Q: The target is the RH2 domain of mouse Rab-interacting lysosomal protein: QCGFSREELKQILQERNELKANVFLLKEELAYFQRELLTDHRVPGLLLEAMKVAVKKQRRKIKAKMLGTPEEAESSE

The starting minibinder is: MSYLELFRIEVHAAFSEASSPISIARRIIRAAERLIRELRASGESNSEEFQEEHAILILMREIFNDVLEILEAKEEEEEEEEEEEEEN

Co-folded model of the target and the binder:
């Protein structure tokens, strides 16, 4: 049993719901860019590779925020 | 037309131009910054729809800032390799 008050629990749940929505919106927008990049011959390959690296970095930052500071490597999947 | 749709139009335009990857990234960052300023100035920062657009635009700005850093670092690395004389 944690020492959380009802107010603290409500705040934690609200923050988690907001983070979930942000991850969902990011996934939707990234899927849009992936379709455009993969079907558009005008995008330089170097830009595409840099975008993949940057997207992975941003996803890790969001996941770390959702989990606090714990090492994500523990999930190892 | 939503702010996110306007951003998507700017991204497509940037990809369609025959310019360097760095200039593409800079153009996209500038567009995101402009649209964020306009969204904040609209006075609807409390609406759920505007909160979602604001979050997406900020995330896109962050992603393309990282893209720009990666591209600038790679260009600097290639310039060092192309120098014929080594300083040491």
């Amino acid at each position: 049993q944690c020492g959380f008050s009802r107010e603290e629990l409500k705040q934690i749940l609200q923050e988690r719901n907001e983070l979930k929505a942000n991850v969902f919106l990011l996934k939707e927008e990234l899927a849009y860019f992936q379709r455009e990049l993969l079907t558009d011959h005008r995008v330089p390959g170097l830009l595409l590779e840099a975008m993949k690296v940057a997207v992975k970095k941003q996803r890790r930052k969001i996941k770390a925020k959702m989990l606090g500071t714990p090492e994500e490597a523990e999930s190892s999947e | 037309m939503s702010y996110l749709e306007l951003f998507r139009i700017e991204v497509h335009a940037a990809f369609s131009e025959a310019s360097s990857p760095i200039s593409i990234a800079r153009r996209i960052i500038r567009a995101a910054e402009r649209l964020i300023r306009e969204l904040r100035a609209s006075g609807e920062s409390n609406s759920e729809e505007f909160q979602e657009e604001h979050a997406i635009l900020i995330l896109m700005r962050e992603i393309f800032n990282d893209v720009l850093e990666i591209l600038e670092a790679k260009e600097e690395e290639e310039e060092e390799e192309e120098e014929e004389e080594e300083e040491n």

A: None of these binders has been made or tested; their structures and binding effects are predictions.

Q: The first mutant carries I56Y and L59K. Binder Ile56 touches target Leu25, and binder Leu59 touches target Leu26, Gln58 and Ile62. What happens?

A: Predicted affinity is about unchanged, so the starting design stays. The pose shifts: the tyrosine keeps target Leu25, while the lysine touches Leu26 and hydrogen-bonds to Asn22, perhaps offsetting its lost contacts.

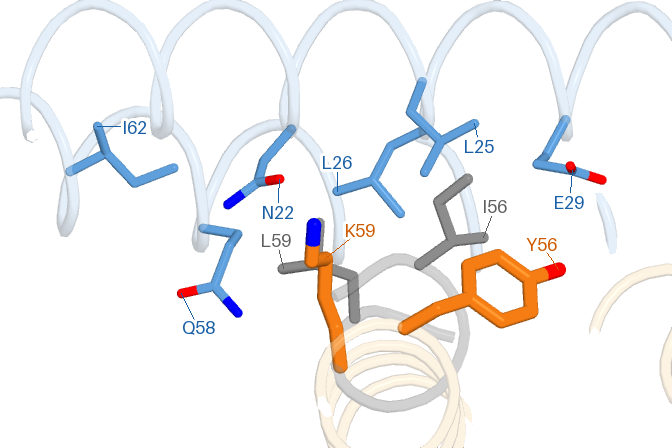
I56Y and L59K near target Asn22, Leu25 and Leu26, with old side chains gray, new ones orange and target residues blue. Here and below, any dashes link polar atoms that lie close in one sampled model; the description keeps to bonds found in a majority of the models.

Q: What about L59W with P21L, replacing a helix 2 proline that rests on target Pro44?

A: This comes out far behind in the prediction, with no reliable pose to explain why.

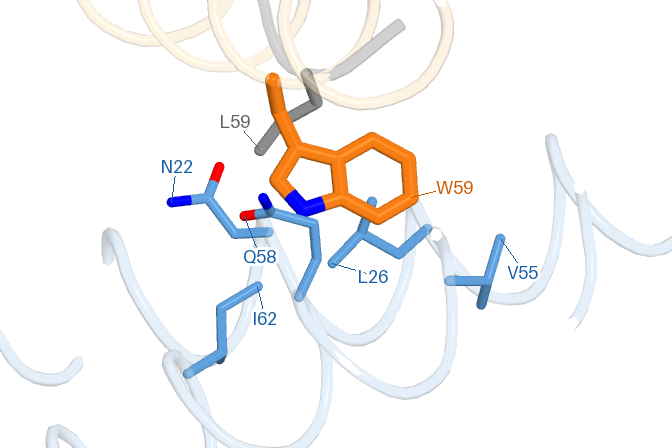
L59W near target Leu26, Gln58 and Ile62.

Q: And S16D with I56Q? The helix 1 serine hydrogen-bonds to target Arg42, and the helix 3 isoleucine lies against Leu25.

A: The pair is expected to enhance affinity slightly and becomes the best design so far. The glutamine keeps target Leu25 and the aspartate only grazes His41, so the contacts leave the gain unexplained.

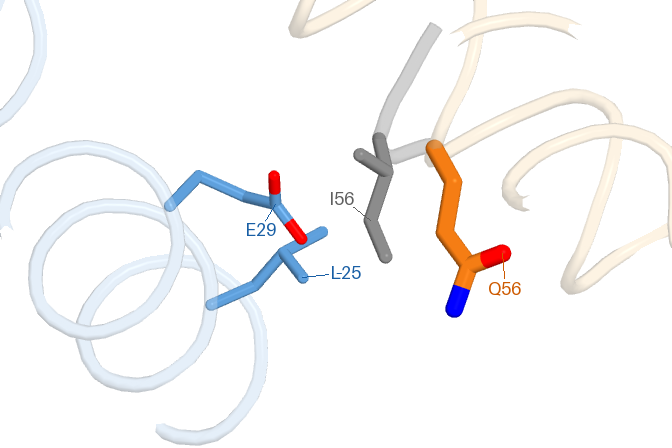
I56Q beside target Leu25 and Glu29.

Q: Suppose Q56I restores the isoleucine beside target Leu25, while L59E replaces a leucine now touching target Asn22 and Leu26?

A: That is expected to reduce affinity. The isoleucine meets target Leu25 and Glu29, and the glutamate hydrogen-bonds to Gln58. Trading nonpolar packing for a charge may be the cost.

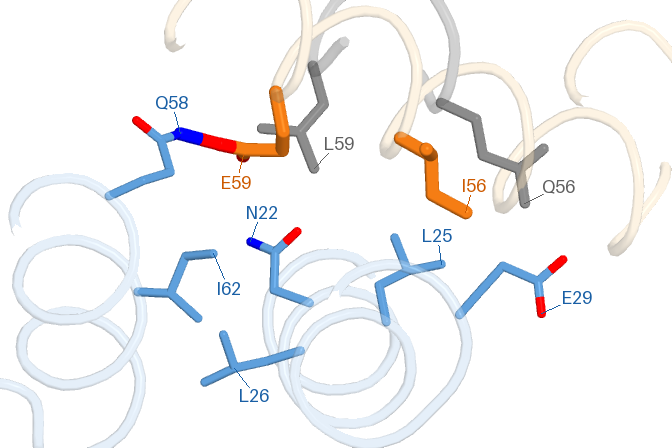
Q56I and L59E near target Leu25, Leu26 and Gln58.

Q: How do H12N and D16Q fare? In helix 1, the histidine only brushes target Tyr32 and Glu36, and the aspartate His41.

A: They come out level in the prediction and are not kept. The asparagine hydrogen-bonds to target Tyr32 and the glutamine to Arg42, but such bonds may do little more than replace bonds to water.

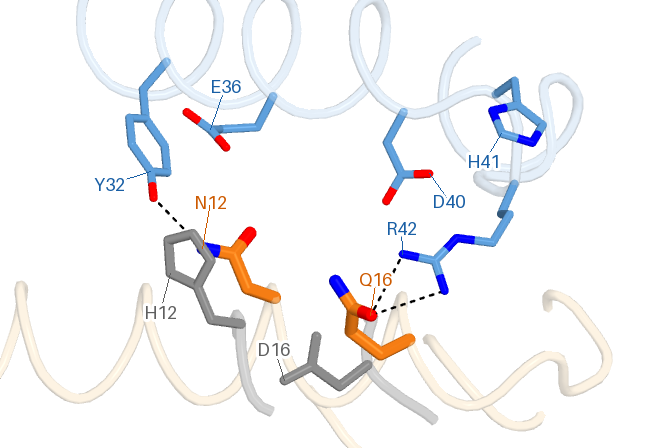
H12N and D16Q near target Tyr32 and Arg42.

Q: In helix 3, binder Ile63 touches target Leu26, Ala54, Val55 and Gln58, and binder Val67 touches target Ala50 and Met51. What do I63F and V67T do?

A: This mutant comes out ahead in the prediction, and both replacements carry forward. The phenylalanine lies against target Gln34, Met51, Ala54 and Val55, while the threonine keeps the valine's partners. The ring plausibly fills this largely nonpolar patch better, though neither replacement is seen alone.

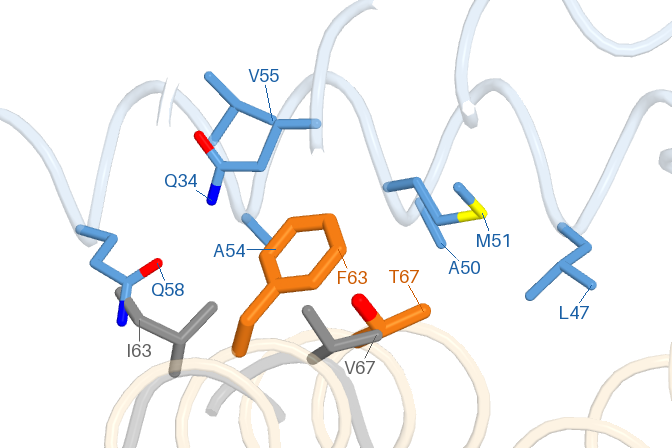
I63F and V67T against target Ala50, Met51, Ala54 and Val55.

Q: What of R8Y, F15G and P21V? The arginine now touches target Phe33 and pairs with Glu36, the phenylalanine covers target Leu37, Val43 and Leu47, and the proline also meets Leu47.

A: They are expected to reduce affinity greatly, and no dependable pose emerges. Glycine removes a large nonpolar side chain and can destabilize a helix, but the other replacements may share the blame.

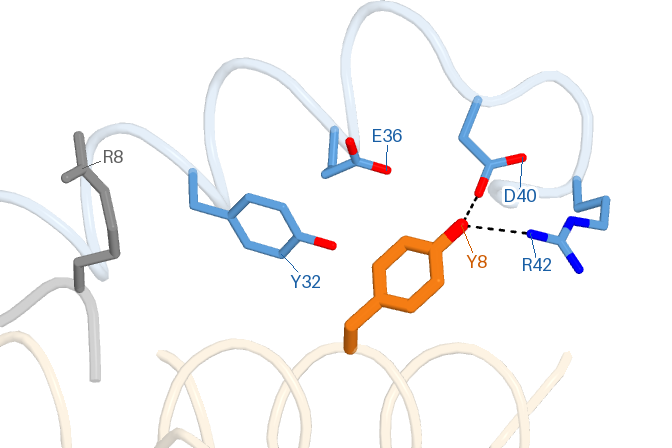
R8Y near target Tyr32 and Glu36, with the old binder laid onto the new pose.

Q: And the larger side chains of F7W and I24Y? The phenylalanine touches target Phe33, and the isoleucine Pro44 and Leu47.

A: The mutant comes out behind in the prediction. The tyrosine retains both partners, but the tryptophan finds no stable contact, and binder Phe15 loses target Leu47. The added bulk may disturb the fit.

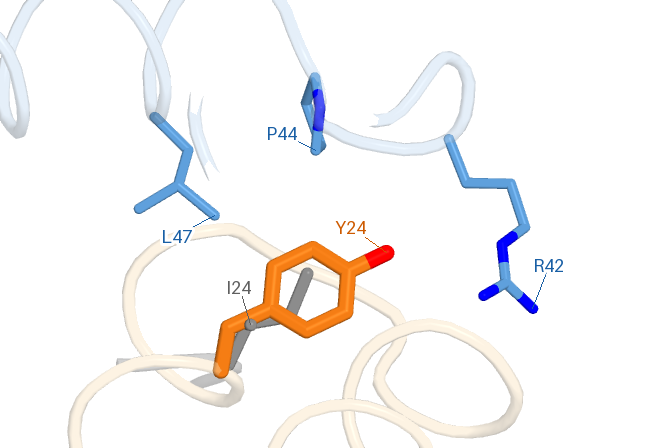
I24Y beside target Pro44 and Leu47.

Q: R8W replaces the arginine at target Phe33 and Glu36, and T67V restores valine at target Ala50 and Met51. What follows?

A: Expected affinity drops. The valine keeps those neighbors, and the tryptophan touches target Phe33, Glu36 and Leu37. Losing the salt bridge may matter, as may binder Phe7 leaving target Phe33.

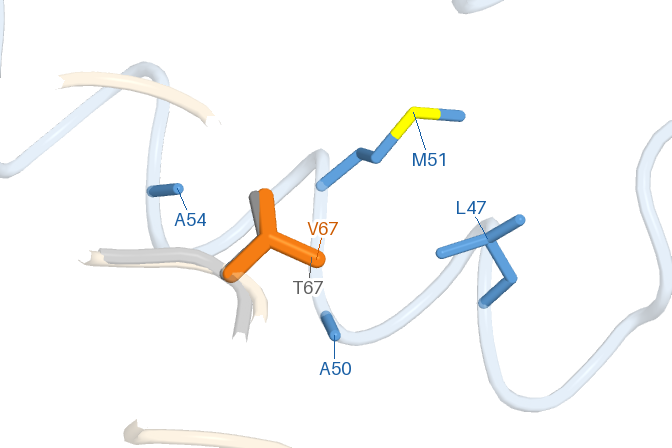
T67V beside target Ala50 and Met51.

Q: What about I24A and Q56A? The isoleucine sits on target Pro44 and Leu47, while the glutamine now touches target Leu26 and hydrogen-bonds to its backbone.

A: Together they are expected to reduce affinity. The alanines scarcely reach target Leu47 and Leu26, respectively, suggesting that at least one position needs a longer side chain.

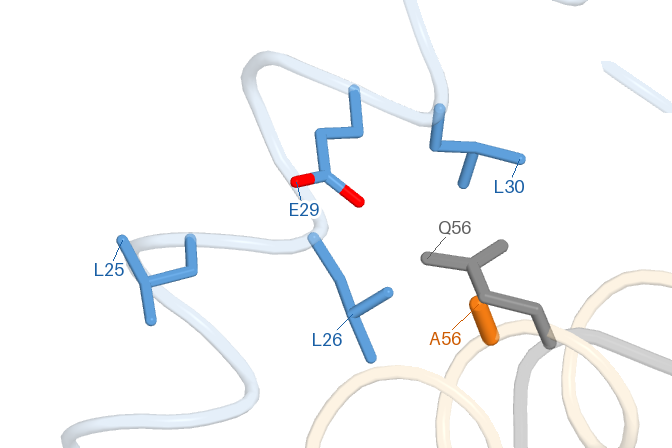
Q56A near target Leu26.

Q: Consider R8L, L59T and F64M. Besides the arginine at target Phe33 and Glu36, these replace a leucine on target Leu30, whose backbone bonds to Gln58, and a phenylalanine on target Leu37.

A: This one falls behind in the prediction. Binder Leu8 keeps target Phe33 but cannot form a salt bridge, the threonine keeps only target Leu30, and the methionine hardly meets Leu37. Several small losses probably add up.

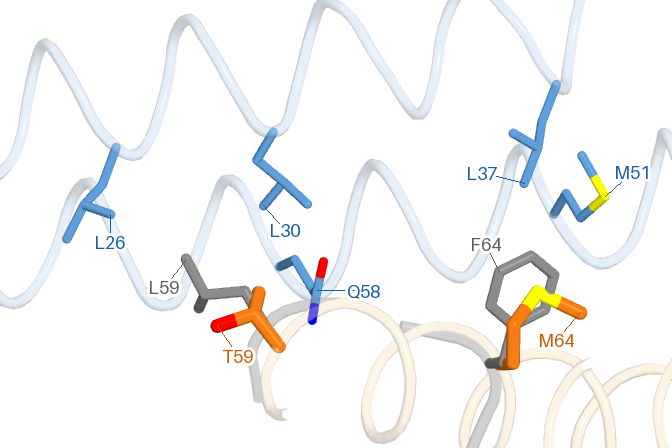
L59T and F64M near target Leu30 and Leu37.

Q: And H12E with L71F? The histidine now hydrogen-bonds to target Asp40 and Arg42, and the helix 3 leucine nestles among target Leu46, Leu47 and Ala50.

A: The pair is expected to reduce affinity. The glutamate only skims target Arg42, the phenylalanine loses Ala50, and binder Phe15 and Ile24 both leave target Leu47. The ring may crowd this cluster, or target Asp40 may disfavor another acid.

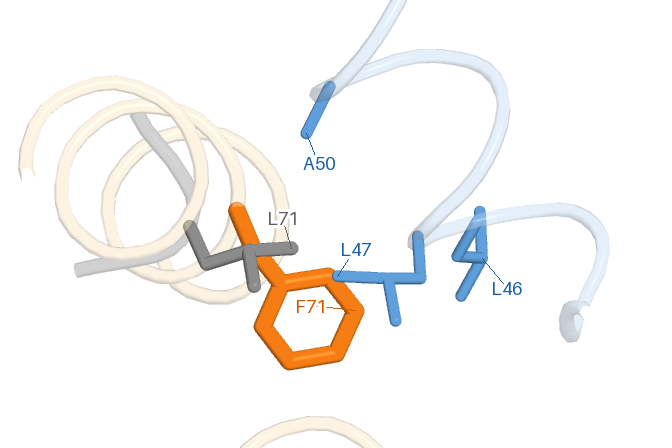
L71F among target Leu46, Leu47 and Ala50.

Q: How about E52R, M60H and D66N along helix 3? The glutamate lies near target Glu29, the methionine touches Leu30 and Phe33, and the aspartate forms salt bridges with target Lys57 and Lys61.

A: These are expected to enhance affinity, giving a new best design so far. The arginine rests on target Leu26, the histidine on Phe33, and the asparagine on Ala54 and Lys57. Relieving repulsion with target Glu29 is a plausible reason, though no mutant isolates it.

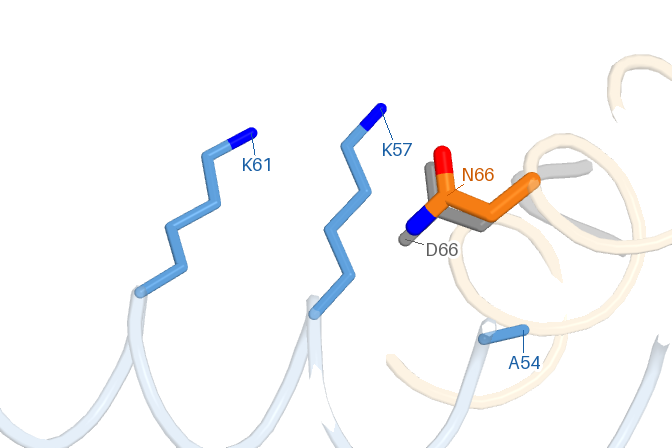
D66N near target Ala54, Lys57 and Lys61.

Q: What if H60L and N66Y then replace that histidine on target Phe33 and that asparagine on Ala54 and Lys57?

A: Predicted affinity holds steady, so neither is kept. The leucine adds target Leu30, and the tyrosine adds Gln58 and Lys61. Losses elsewhere, including binder Gln56's bond to the target backbone, may cancel the extra packing.

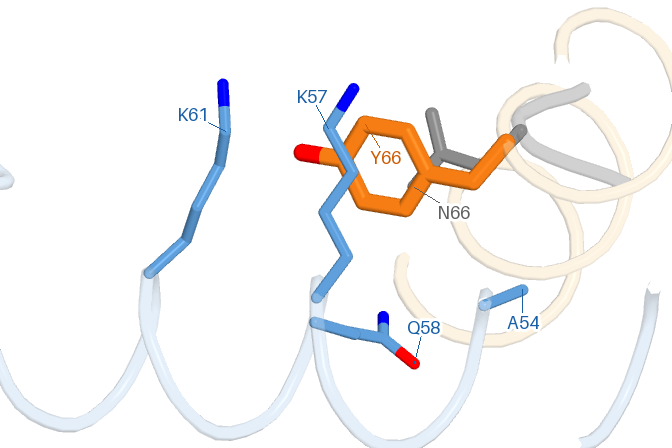
N66Y beside target Ala54, Lys57, Gln58 and Lys61.

Q: And N66D at that same asparagine, with H12Y replacing the histidine bonded to target Arg42?

A: The prediction is roughly a tie, and the best design so far stands. The tyrosine hydrogen-bonds to target Glu36 and touches Leu37 and Asp40, while the aspartate regains both lysine salt bridges. Those bridges may bring little net benefit.

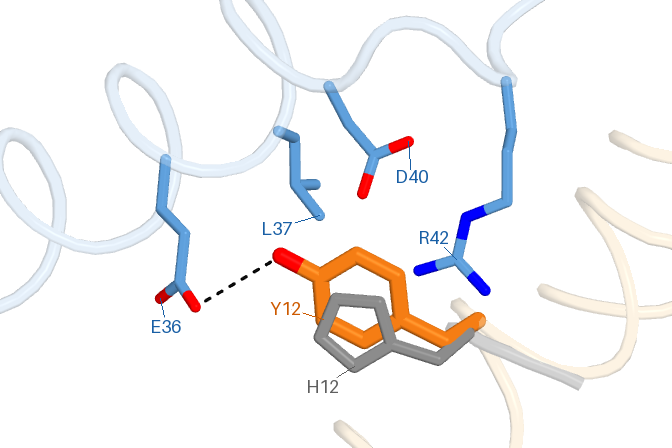
H12Y near target Glu36, Leu37, Asp40 and Arg42.

Q: Which design is best overall?

A: The one carrying S16D, E52R, I56Q, M60H, I63F, D66N and V67T, which comes out far ahead of the start in the prediction, with a confidently modelled interface: MSYLELFRIEVHAAFDEASSPISIARRIIRAAERLIRELRASGESNSEEFQREHAQLILHREFFNNTLEILEAKEEEEEEEEEEEEEN

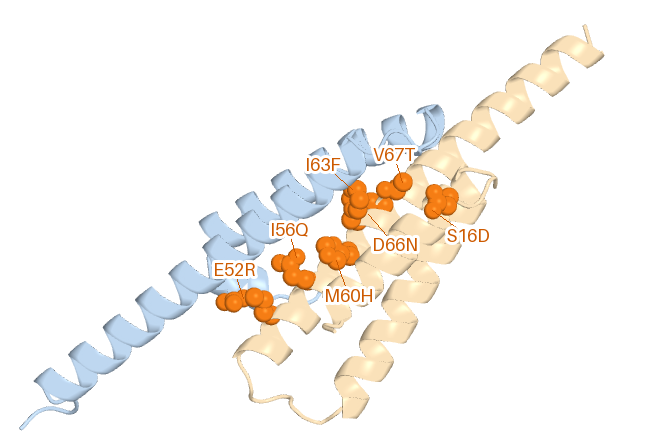
The final complex, with the target pale blue, the binder pale orange and side chains changed from the start as orange spheres.

Q: What does this target want from a binder?

A: The predictions favor well-fitted nonpolar packing, although grouped replacements leave each position's role an inference. Binder Phe15, Pro21, Ile24 and Leu71 gather around target Leu47, while binder Phe63 and Thr67 cover the target helix around Met51. Binder Phe7, Leu59 and Phe64 meet target Phe33, Leu30 and Leu37, respectively.

Around that core, the predictions favor a binder with arginine at 8, glutamine at 56 and arginine rather than an acid at 52. Positions 16, 60 and 66 appear more tolerant. They disfavor combinations that strip Phe15 or Ile24, replace Pro21 or Arg8, or enlarge positions 7, 24 or 71, and extra hydrogen bonds or salt bridges do not reliably raise predicted affinity.